# Minibinder mutations against molybdopterin synthase catalytic subunit

The target was the molybdopterin synthase catalytic subunit from Acidobacteriota.

Target: MIPSVAVVEGPLDAAALRDAVRDPRAGAVVVFEGCARDHHEGRTVSELAYEAYGPMAEAQLAQLREEALAQFGLWACLINHRVGVVPLMEAAVVVVTAASHRREAFEAAAWIMDRIKERVPIWKRERYPDAVDTWVEGEQRHV

Starting binder: GKLTKKEFKEFLRETLKEIDEIVEEIEDEEEIYEALKEIIDEVMDKLKEVKFKFKDELLERLEKVKNMELENIDQMYNDLKKVVLIALNLD

Co-folded model of the target and the binder:
């Protein structure tokens, strides 16, 4: 059984999460992957890592999932977030939403990502090679 | 004596305002940095006086944020605000 929310140290499996939400009532399924990129605002990113307090983060993700299910009328919602070093092009977060119609599924996924940044105790670290820049946490899209 | 959760959350709301005012009104980074460290200490002191969910985790994160170097002041600022927002959203 795939848990509805998880904070994991290893690679995320978006395909497995997608398959876990198959439901004949769902006219739309959205899979969002927030992936590590090789640069930010003209600077090369050498390392992306996430820190979390696992049990606390999972509790907040679970609460967020319950809110999303109710607010958007979802049939299913799965949220997995990776911690530790995330290699380039790999997903740091996967959100899967299933709804009767596409608008609710899309809006829920976007809403969930905004709330993760705001409410969930998971912190992002970015490093830039060959630079004396400070680590910067700000509004960054998990695309 | 002891601090109620409601009083603590009221303090946190005012603290968010203070954090923004410090960054907006003070131009010297070292002065901002020292002001943020004082705020972190005050938040930690208040949190120790309230019955609060995940208190130990919040205190640990605040200690890490307090120990950031001056060159990481933007991260210090953002992480401090996130800790306060997380605490405001806990039951």
């Amino acid at each position: 059984m795939i848990p509805s929310v998880a904070v994991v140290e290893g690679p995320l499996d978006a395909a497995a999460l997608r398959d876990a939400v198959r439901d004949p009532r769902a006219g739309a399924v959205v899979v969002f992957e927030g992936c590590a990129r090789d640069h930010h605002e003209g600077r090369t990113v050498s390392e992306l890592a996430y820190e979390a307090y696992g049990p606390m983060a999972e509790a907040q993700l679970a609460q967020l999932r319950e809110e999303a299910l109710a607010q958007f009328g979802l049939w299913a919602c799965l949220i997995n977030h990776r911690v530790g070093v995330v290699p380039l092009m790999e997903a740091a977060v996967v959100v899967v939403t299933a709804a009767s119609h596409r608008r609710e599924a899309f809006e829920a996924a976007a809403w969930i990502m905004d709330r993760i940044k705001e409410r969930v105790p998971i912190w992002k670290r970015e490093r830039y090679p060959d630079a004396v820049d400070t680590w910067v946490e700000g509004e960054q899209r998990h695309v | 004596g002891k601090l109620t959760k409601k009083e603590f959350k009221e303090f946190l709301r005012e603290t968010l305002k203070e954090i923004d005012e410090i960054v907006e009104e003070i131009e010297d980074e070292e002065e901002i940095y020292e002001a943020l460290k004082e705020i972190i200490d005050e938040v930690m002191d208040k949190l120790k006086e309230v019955k609060f969910k995940f208190k130990d985790e919040l205190l640990e994160r605040l200690e890490k944020v307090k120990n950031m170097e001056l060159e990481n002041i933007d991260q210090m600022y953002n992480d401090l605000k996130k800790v306060v927002l997380i605490a405001l959203n806990l039951d």

All structures and binding outcomes here were predicted computationally, not measured.

## Helix 4 and the Phe54 loop

Round 1 introduced Glu29→Asp + Leu85→Asn + Ile86→Thr into the binder. Glu29 lay outside the interface; on helix 4, Leu85 grazed target Glu118, and Ile86 rested against target Arg119, Pro121 and Trp123. Predicted affinity was much higher, and this variant became the parent. Asn85 contacted Glu118 and Arg119, while Thr86 kept Pro121 and hydrogen-bonded to the Arg119 backbone. Satisfying that backbone may have helped, although no mutation was isolated.

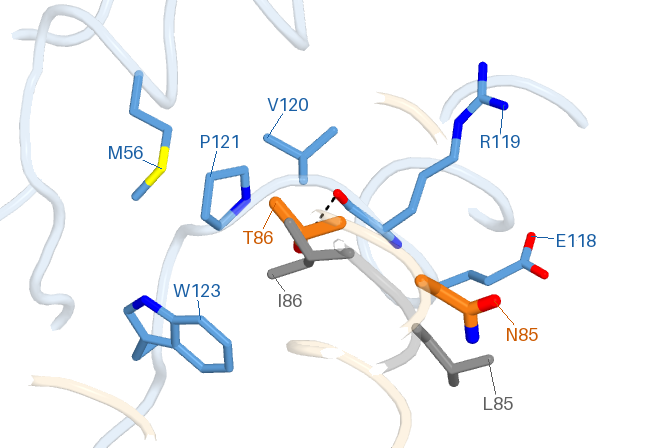
Ile86→Thr and Leu85→Asn near target Glu118, Arg119 and Pro121, with old side chains gray, new ones orange and target residues blue. Throughout, dashed lines are the polar contacts of just the one model drawn; the discussion ignores those that don't recur across predictions.

Round 2 tested Phe54→Ile + Asn72→Ser + Lys82→Leu. Loop residue Phe54 covered target Tyr53, Pro55 and Met56, Asn72 had no steady partner, and Lys82 hydrogen-bonded to the target backbone at Val120 and Ile122. The variant ranked far worse. Ile54 retained only Met56, and Leu82 lay against target Arg119 and Trp123. Lost aromatic packing and lost hydrogen bonds could both have contributed.

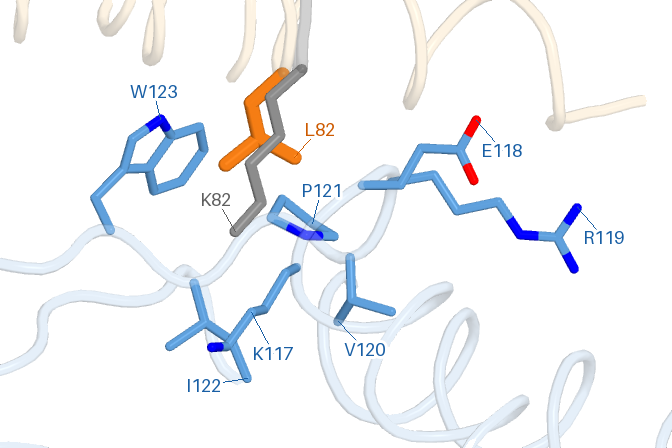
Lys82→Leu beside target residues Lys117 through Trp123.

Round 3 combined Lys64→Gln + Asn67→Ile + Asn89→Trp. Lys64 brushed target Glu51, Asn67 made no lasting contact, and Asn89 hydrogen-bonded to target Arg119 and Gln63, the latter through a backbone group. The modelled interaction became much weaker. In a shifted pose, Trp89 still met both partners but lacked the Arg119 hydrogen bond, one possible cause.

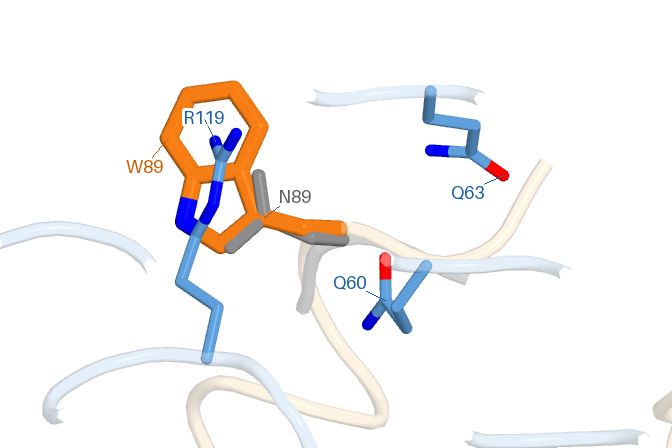
Asn89→Trp with target Gln60, Gln63 and Arg119.

## Helix 3

Round 4 made the single mutation Arg61→Val. The arginine formed a salt bridge with target Glu51 and leaned on target Trp123. This design came out far behind in the prediction. Val61 touched target Tyr53 and Trp123 and the binder moved, suggesting that the salt bridge had helped position helix 3.

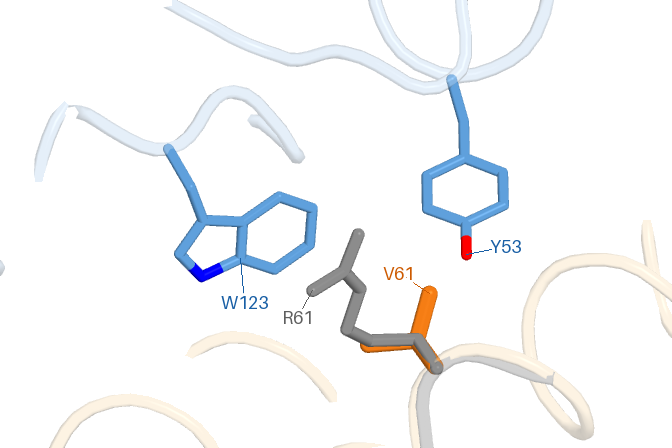
Arg61→Val near target Tyr53 and Trp123, with the old binder superimposed on the new pose.

In round 5, Glu57→Asn shortened a side chain lying across target Tyr53 and Met56. Predicted affinity was lower. Asn57 reached only Tyr53, so glutamate's extra length probably supplied useful packing.

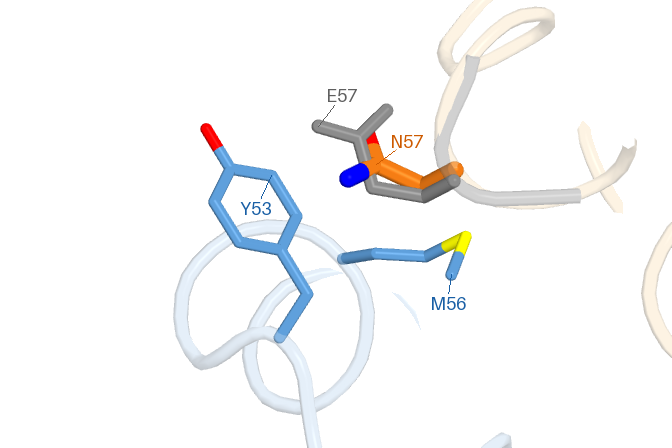
Glu57→Asn beside target Tyr53 and Met56.

Round 6 tried Arg61→Tyr, placing an aromatic ring where arginine met target Glu51 and Trp123. It ranked far worse than the parent. Tyr61 contacted target Tyr53 and Trp123, and the pose shifted. Like valine, the ring apparently could not compensate for the missing charge pair.

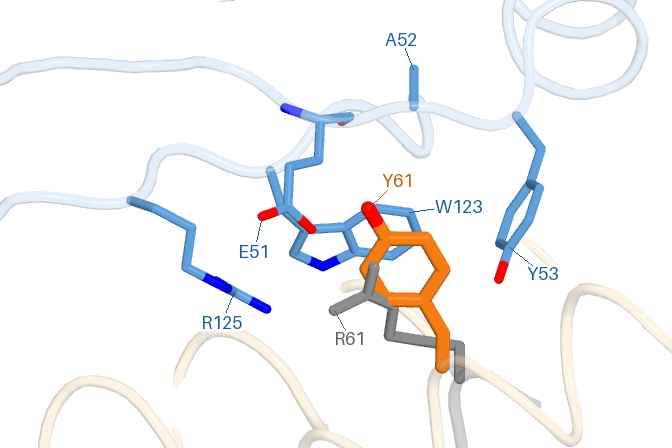
Arg61→Tyr among target Glu51, Tyr53, Trp123 and Arg125.

## Helix 4 and neighbouring positions

Round 7 brought together Arg61→Gln + Asn85→Phe + Asn89→Arg. Arg61 paired with target Glu51, and both asparagines contacted target Arg119. The combination fell far behind in the prediction. No reliable pose emerged, so contacts could not explain the result.

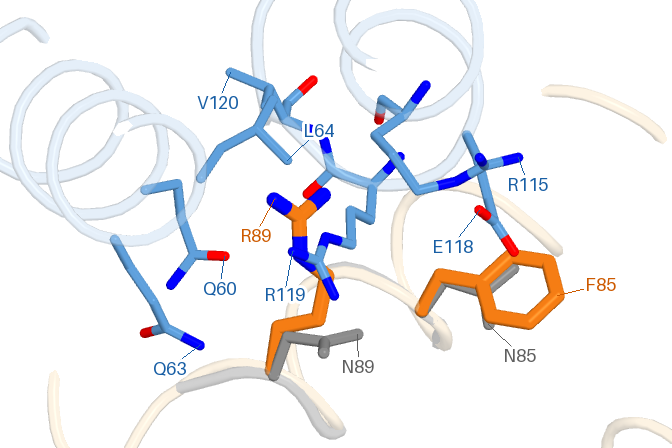
Asn89→Arg and Asn85→Phe, overlaid on the parent's pose, near target Gln63, Glu118 and Arg119.

Met68→Tyr + Lys82→Arg + Asn85→Gln followed in round 8. Loop residue Met68 had no steady partner, Lys82 bonded to the target backbone, and Asn85 touched target Glu118 and Arg119. Predicted affinity was much lower, and the binder's placement was uncertain. The helix 4 mutations preserved charge or polarity, so their added size may have mattered, though Tyr68 could also have contributed.

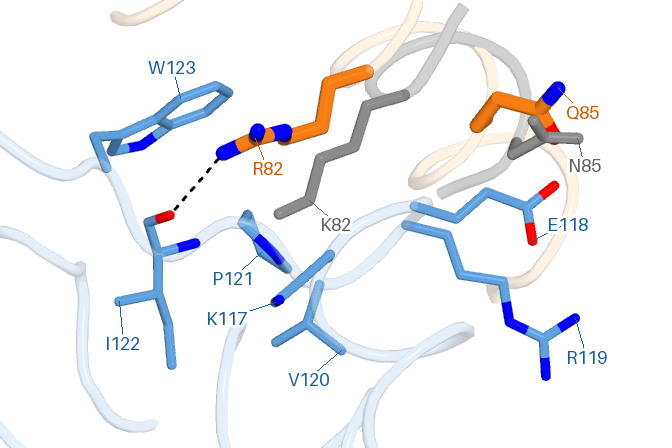
Lys82→Arg and Asn85→Gln along target residues Lys117 through Trp123.

Round 9 applied Arg61→His + Asn85→Ser + Asn89→Ile to residues that engaged target Glu51, Glu118 and Arg119, respectively. The modelled interaction weakened greatly. In an altered pose, His61 met target Tyr53 and Trp123, Ser85 kept only Arg119, and Ile89 touched target Gln60 and Arg119. Losing both the Glu51 salt bridge and an Arg119 hydrogen bond was a plausible cause.

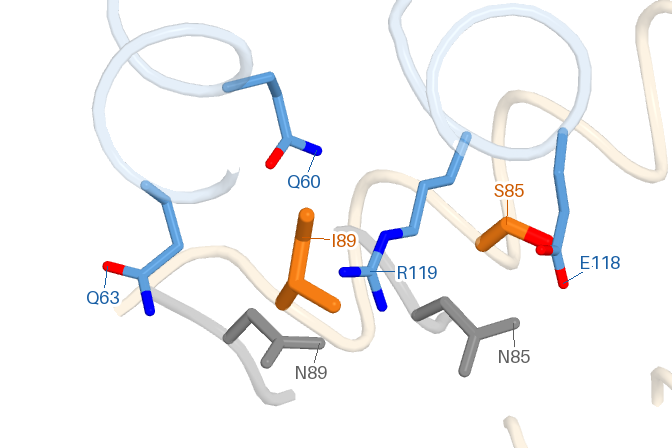
Asn89→Ile and Asn85→Ser with target Gln60, Gln63, Glu118 and Arg119.

Round 10 examined Gln75→Glu, early in helix 4, where glutamine skimmed target Lys124. The variant ranked worse. Glu75 gained a salt bridge with target Arg125, so the contacts did not account for the decline.

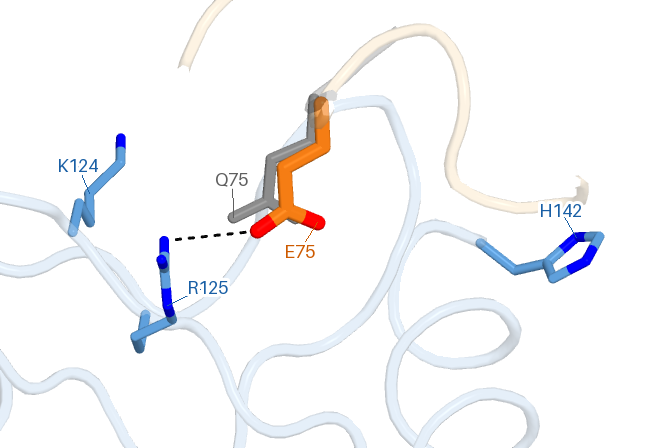
Gln75→Glu near target Lys124, Arg125 and His142.

## Around target Met56 and Trp123

In round 11, Phe54→Ala removed the ring covering target Tyr53, Pro55 and Met56. The design came out behind in the prediction. Ala54 scarcely reached Met56, and binder Leu58 also lost that contact, consistent with poorer burial of this hydrophobic patch.

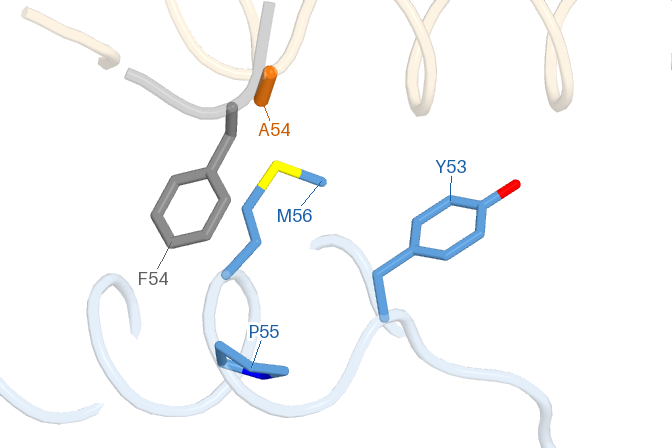
Phe54→Ala facing target Tyr53, Pro55 and Met56.

Round 12 tested Phe54→Ile + Arg61→Lys + Val83→Phe. Phe54 covered the same patch, Arg61 paired with target Glu51, and Val83 sat against target Trp123. The variant ranked far worse and gave no dependable pose. Retaining a positive charge at position 61 was insufficient in this combination, but the responsible mutation remained unclear.

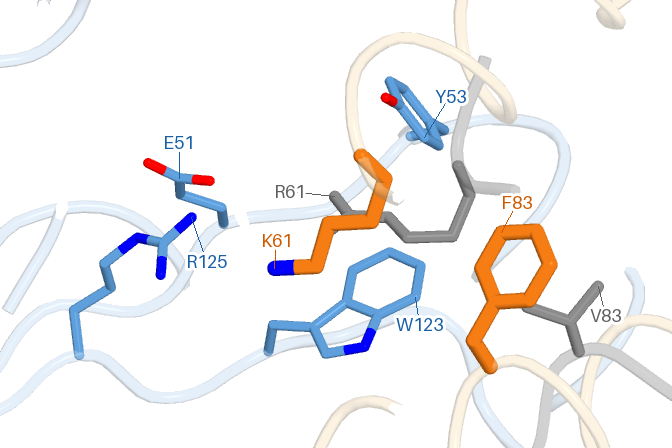
Arg61→Lys and Val83→Phe with target Glu51, Tyr53, Trp123 and Arg125.

## The binder's C-terminal region and the Phe54 loop

Round 13 made Leu90→Ile just beyond helix 4, where leucine rested on target Gln60. This design came out ahead in the prediction and became the parent. Ile90 only grazed Gln60, and no new contact explained the gain.

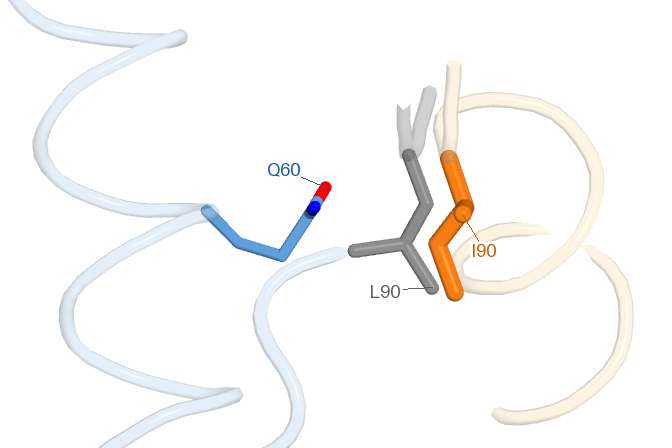
Leu90→Ile next to target Gln60.

In round 14, Asn85→Glu added a charge at a position touching target Glu118 and Arg119. Predicted affinity was lower than for the new parent. Glu85 kept both contacts, but the nearby negative charge of Glu118 probably repelled it. A salt bridge also appeared between binder Lys64 and target Glu51.

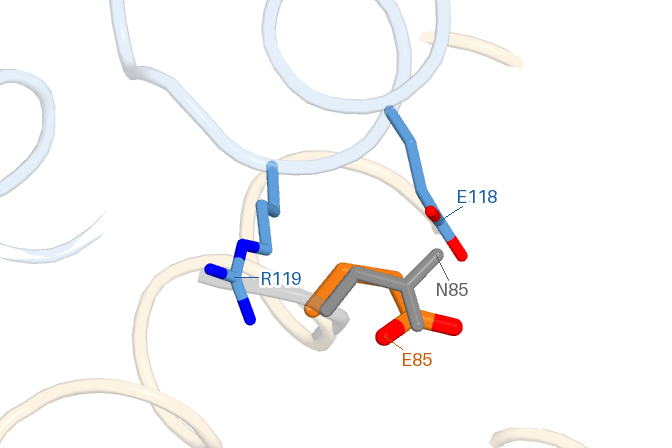
Asn85→Glu beside target Glu118 and Arg119.

Round 15 isolated Phe54→Ile; in this parent, the ring contacted target Tyr53, Pro55, Met56 and Ala59. The modelled interaction got much weaker. Ile54 held only Met56. Because the smaller alanine had cost less, albeit in the previous parent, an ill-fitting branched shape may have compounded the lost packing.

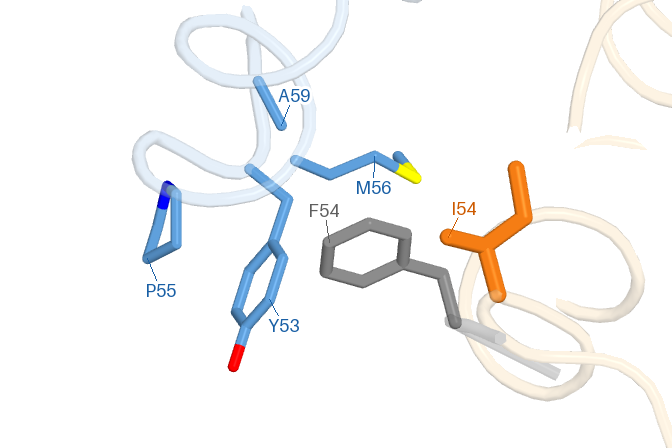
Phe54→Ile with target Tyr53, Pro55, Met56 and Ala59.

Round 16 introduced Thr86→Asp where threonine bonded to the backbone of target Arg119 and touched target Pro121. It ranked far worse, and the binder could not be placed reliably. Charged aspartate lacks threonine's hydroxyl donor and methyl group and is costly to bury, which may explain the result.

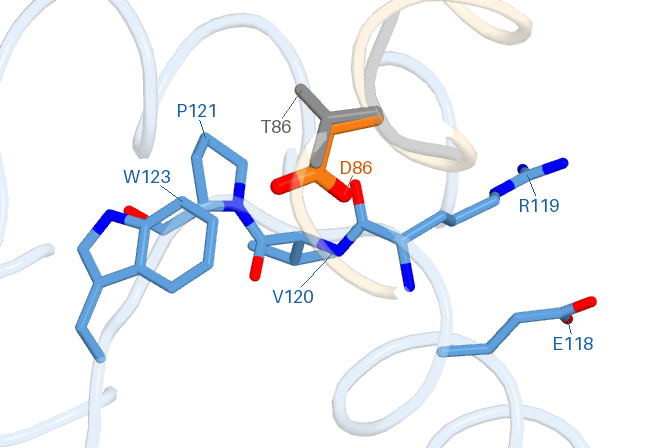
Thr86→Asp, overlaid on the parent's pose, near target Arg119, Pro121 and Trp123.

## Across helices 3 and 4

Round 17 combined Arg61→Val + Val83→Met + Asn89→Glu. The original residues engaged target Glu51, Trp123 and Arg119, respectively. Predicted affinity was lower. Val61 touched target Tyr53 and Trp123, Met83 had no steady partner, and Glu89 formed a salt bridge with Arg119 while sitting near the like-charged target Glu67. That bridge may have softened the loss seen with Arg61→Val alone, although Met83 and the different parent complicated the comparison.

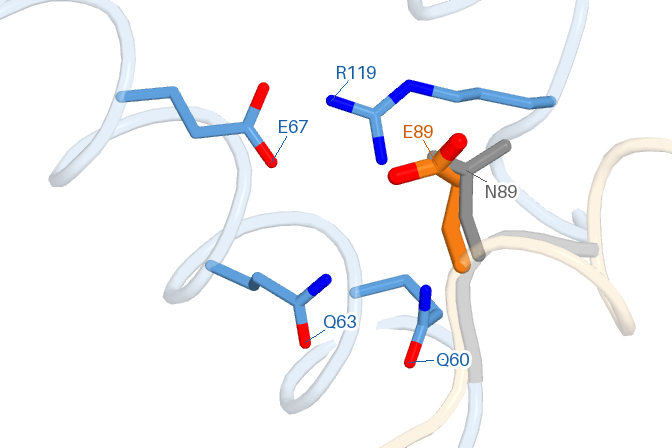
Asn89→Glu among target Gln60, Gln63, Glu67 and Arg119.

Round 18 tried Arg61→Val + Gln75→Glu + Asn85→Lys. Arg61 paired with target Glu51, Gln75 brushed target Lys124 and Arg125, and Asn85 contacted target Glu118 and Arg119. The variant came out far behind in the prediction. Val61 again met target Tyr53 and Trp123, Glu75 made no lasting contact, and Lys85 formed a salt bridge with Glu118. The new pair apparently could not offset the losses, including the Glu51 bridge.

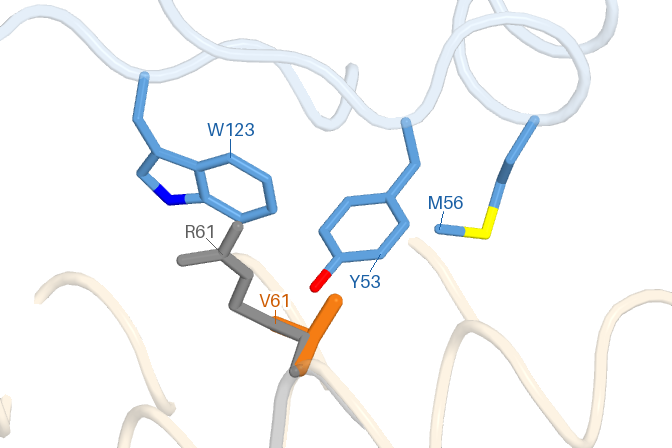
Arg61→Val near target Tyr53, Met56 and Trp123, with the old binder superimposed on the new pose.

## The whole interface

The best design, from round 13, carried Glu29→Asp + Leu85→Asn + Ile86→Thr + Leu90→Ile. It ranked far better than the starting binder, with a confidently predicted interface.

Final binder: GKLTKKEFKEFLRETLKEIDEIVEEIEDDEEIYEALKEIIDEVMDKLKEVKFKFKDELLERLEKVKNMELENIDQMYNDLKKVVNTALNID

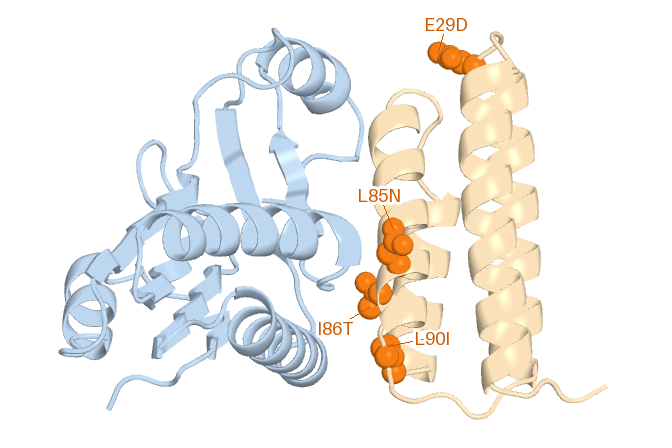
The final complex, with the target pale blue, the binder pale orange and side chains that differ from the start as orange spheres.

The predictions favored a binder with an aromatic ring at position 54 over target Tyr53, Pro55, Met56 and Ala59, supported by binder Glu57 and Leu58. They preferred arginine at 61, paired with target Glu51 and joining binder Asp79, Lys82 and Val83 around target Trp123. On helix 4, they favored Lys82 and Thr86 hydrogen-bonding to the target backbone, with compact, neutral Asn85 and Asn89 beside target Arg119. Isoleucine was preferred to leucine at binder position 90.

The predictions argued against removing the binder's Phe54 ring, replacing Arg61, shortening Glu57, or placing acidic residues at 75, 85 or 86. New salt bridges were no substitute for the existing packing and polar contacts.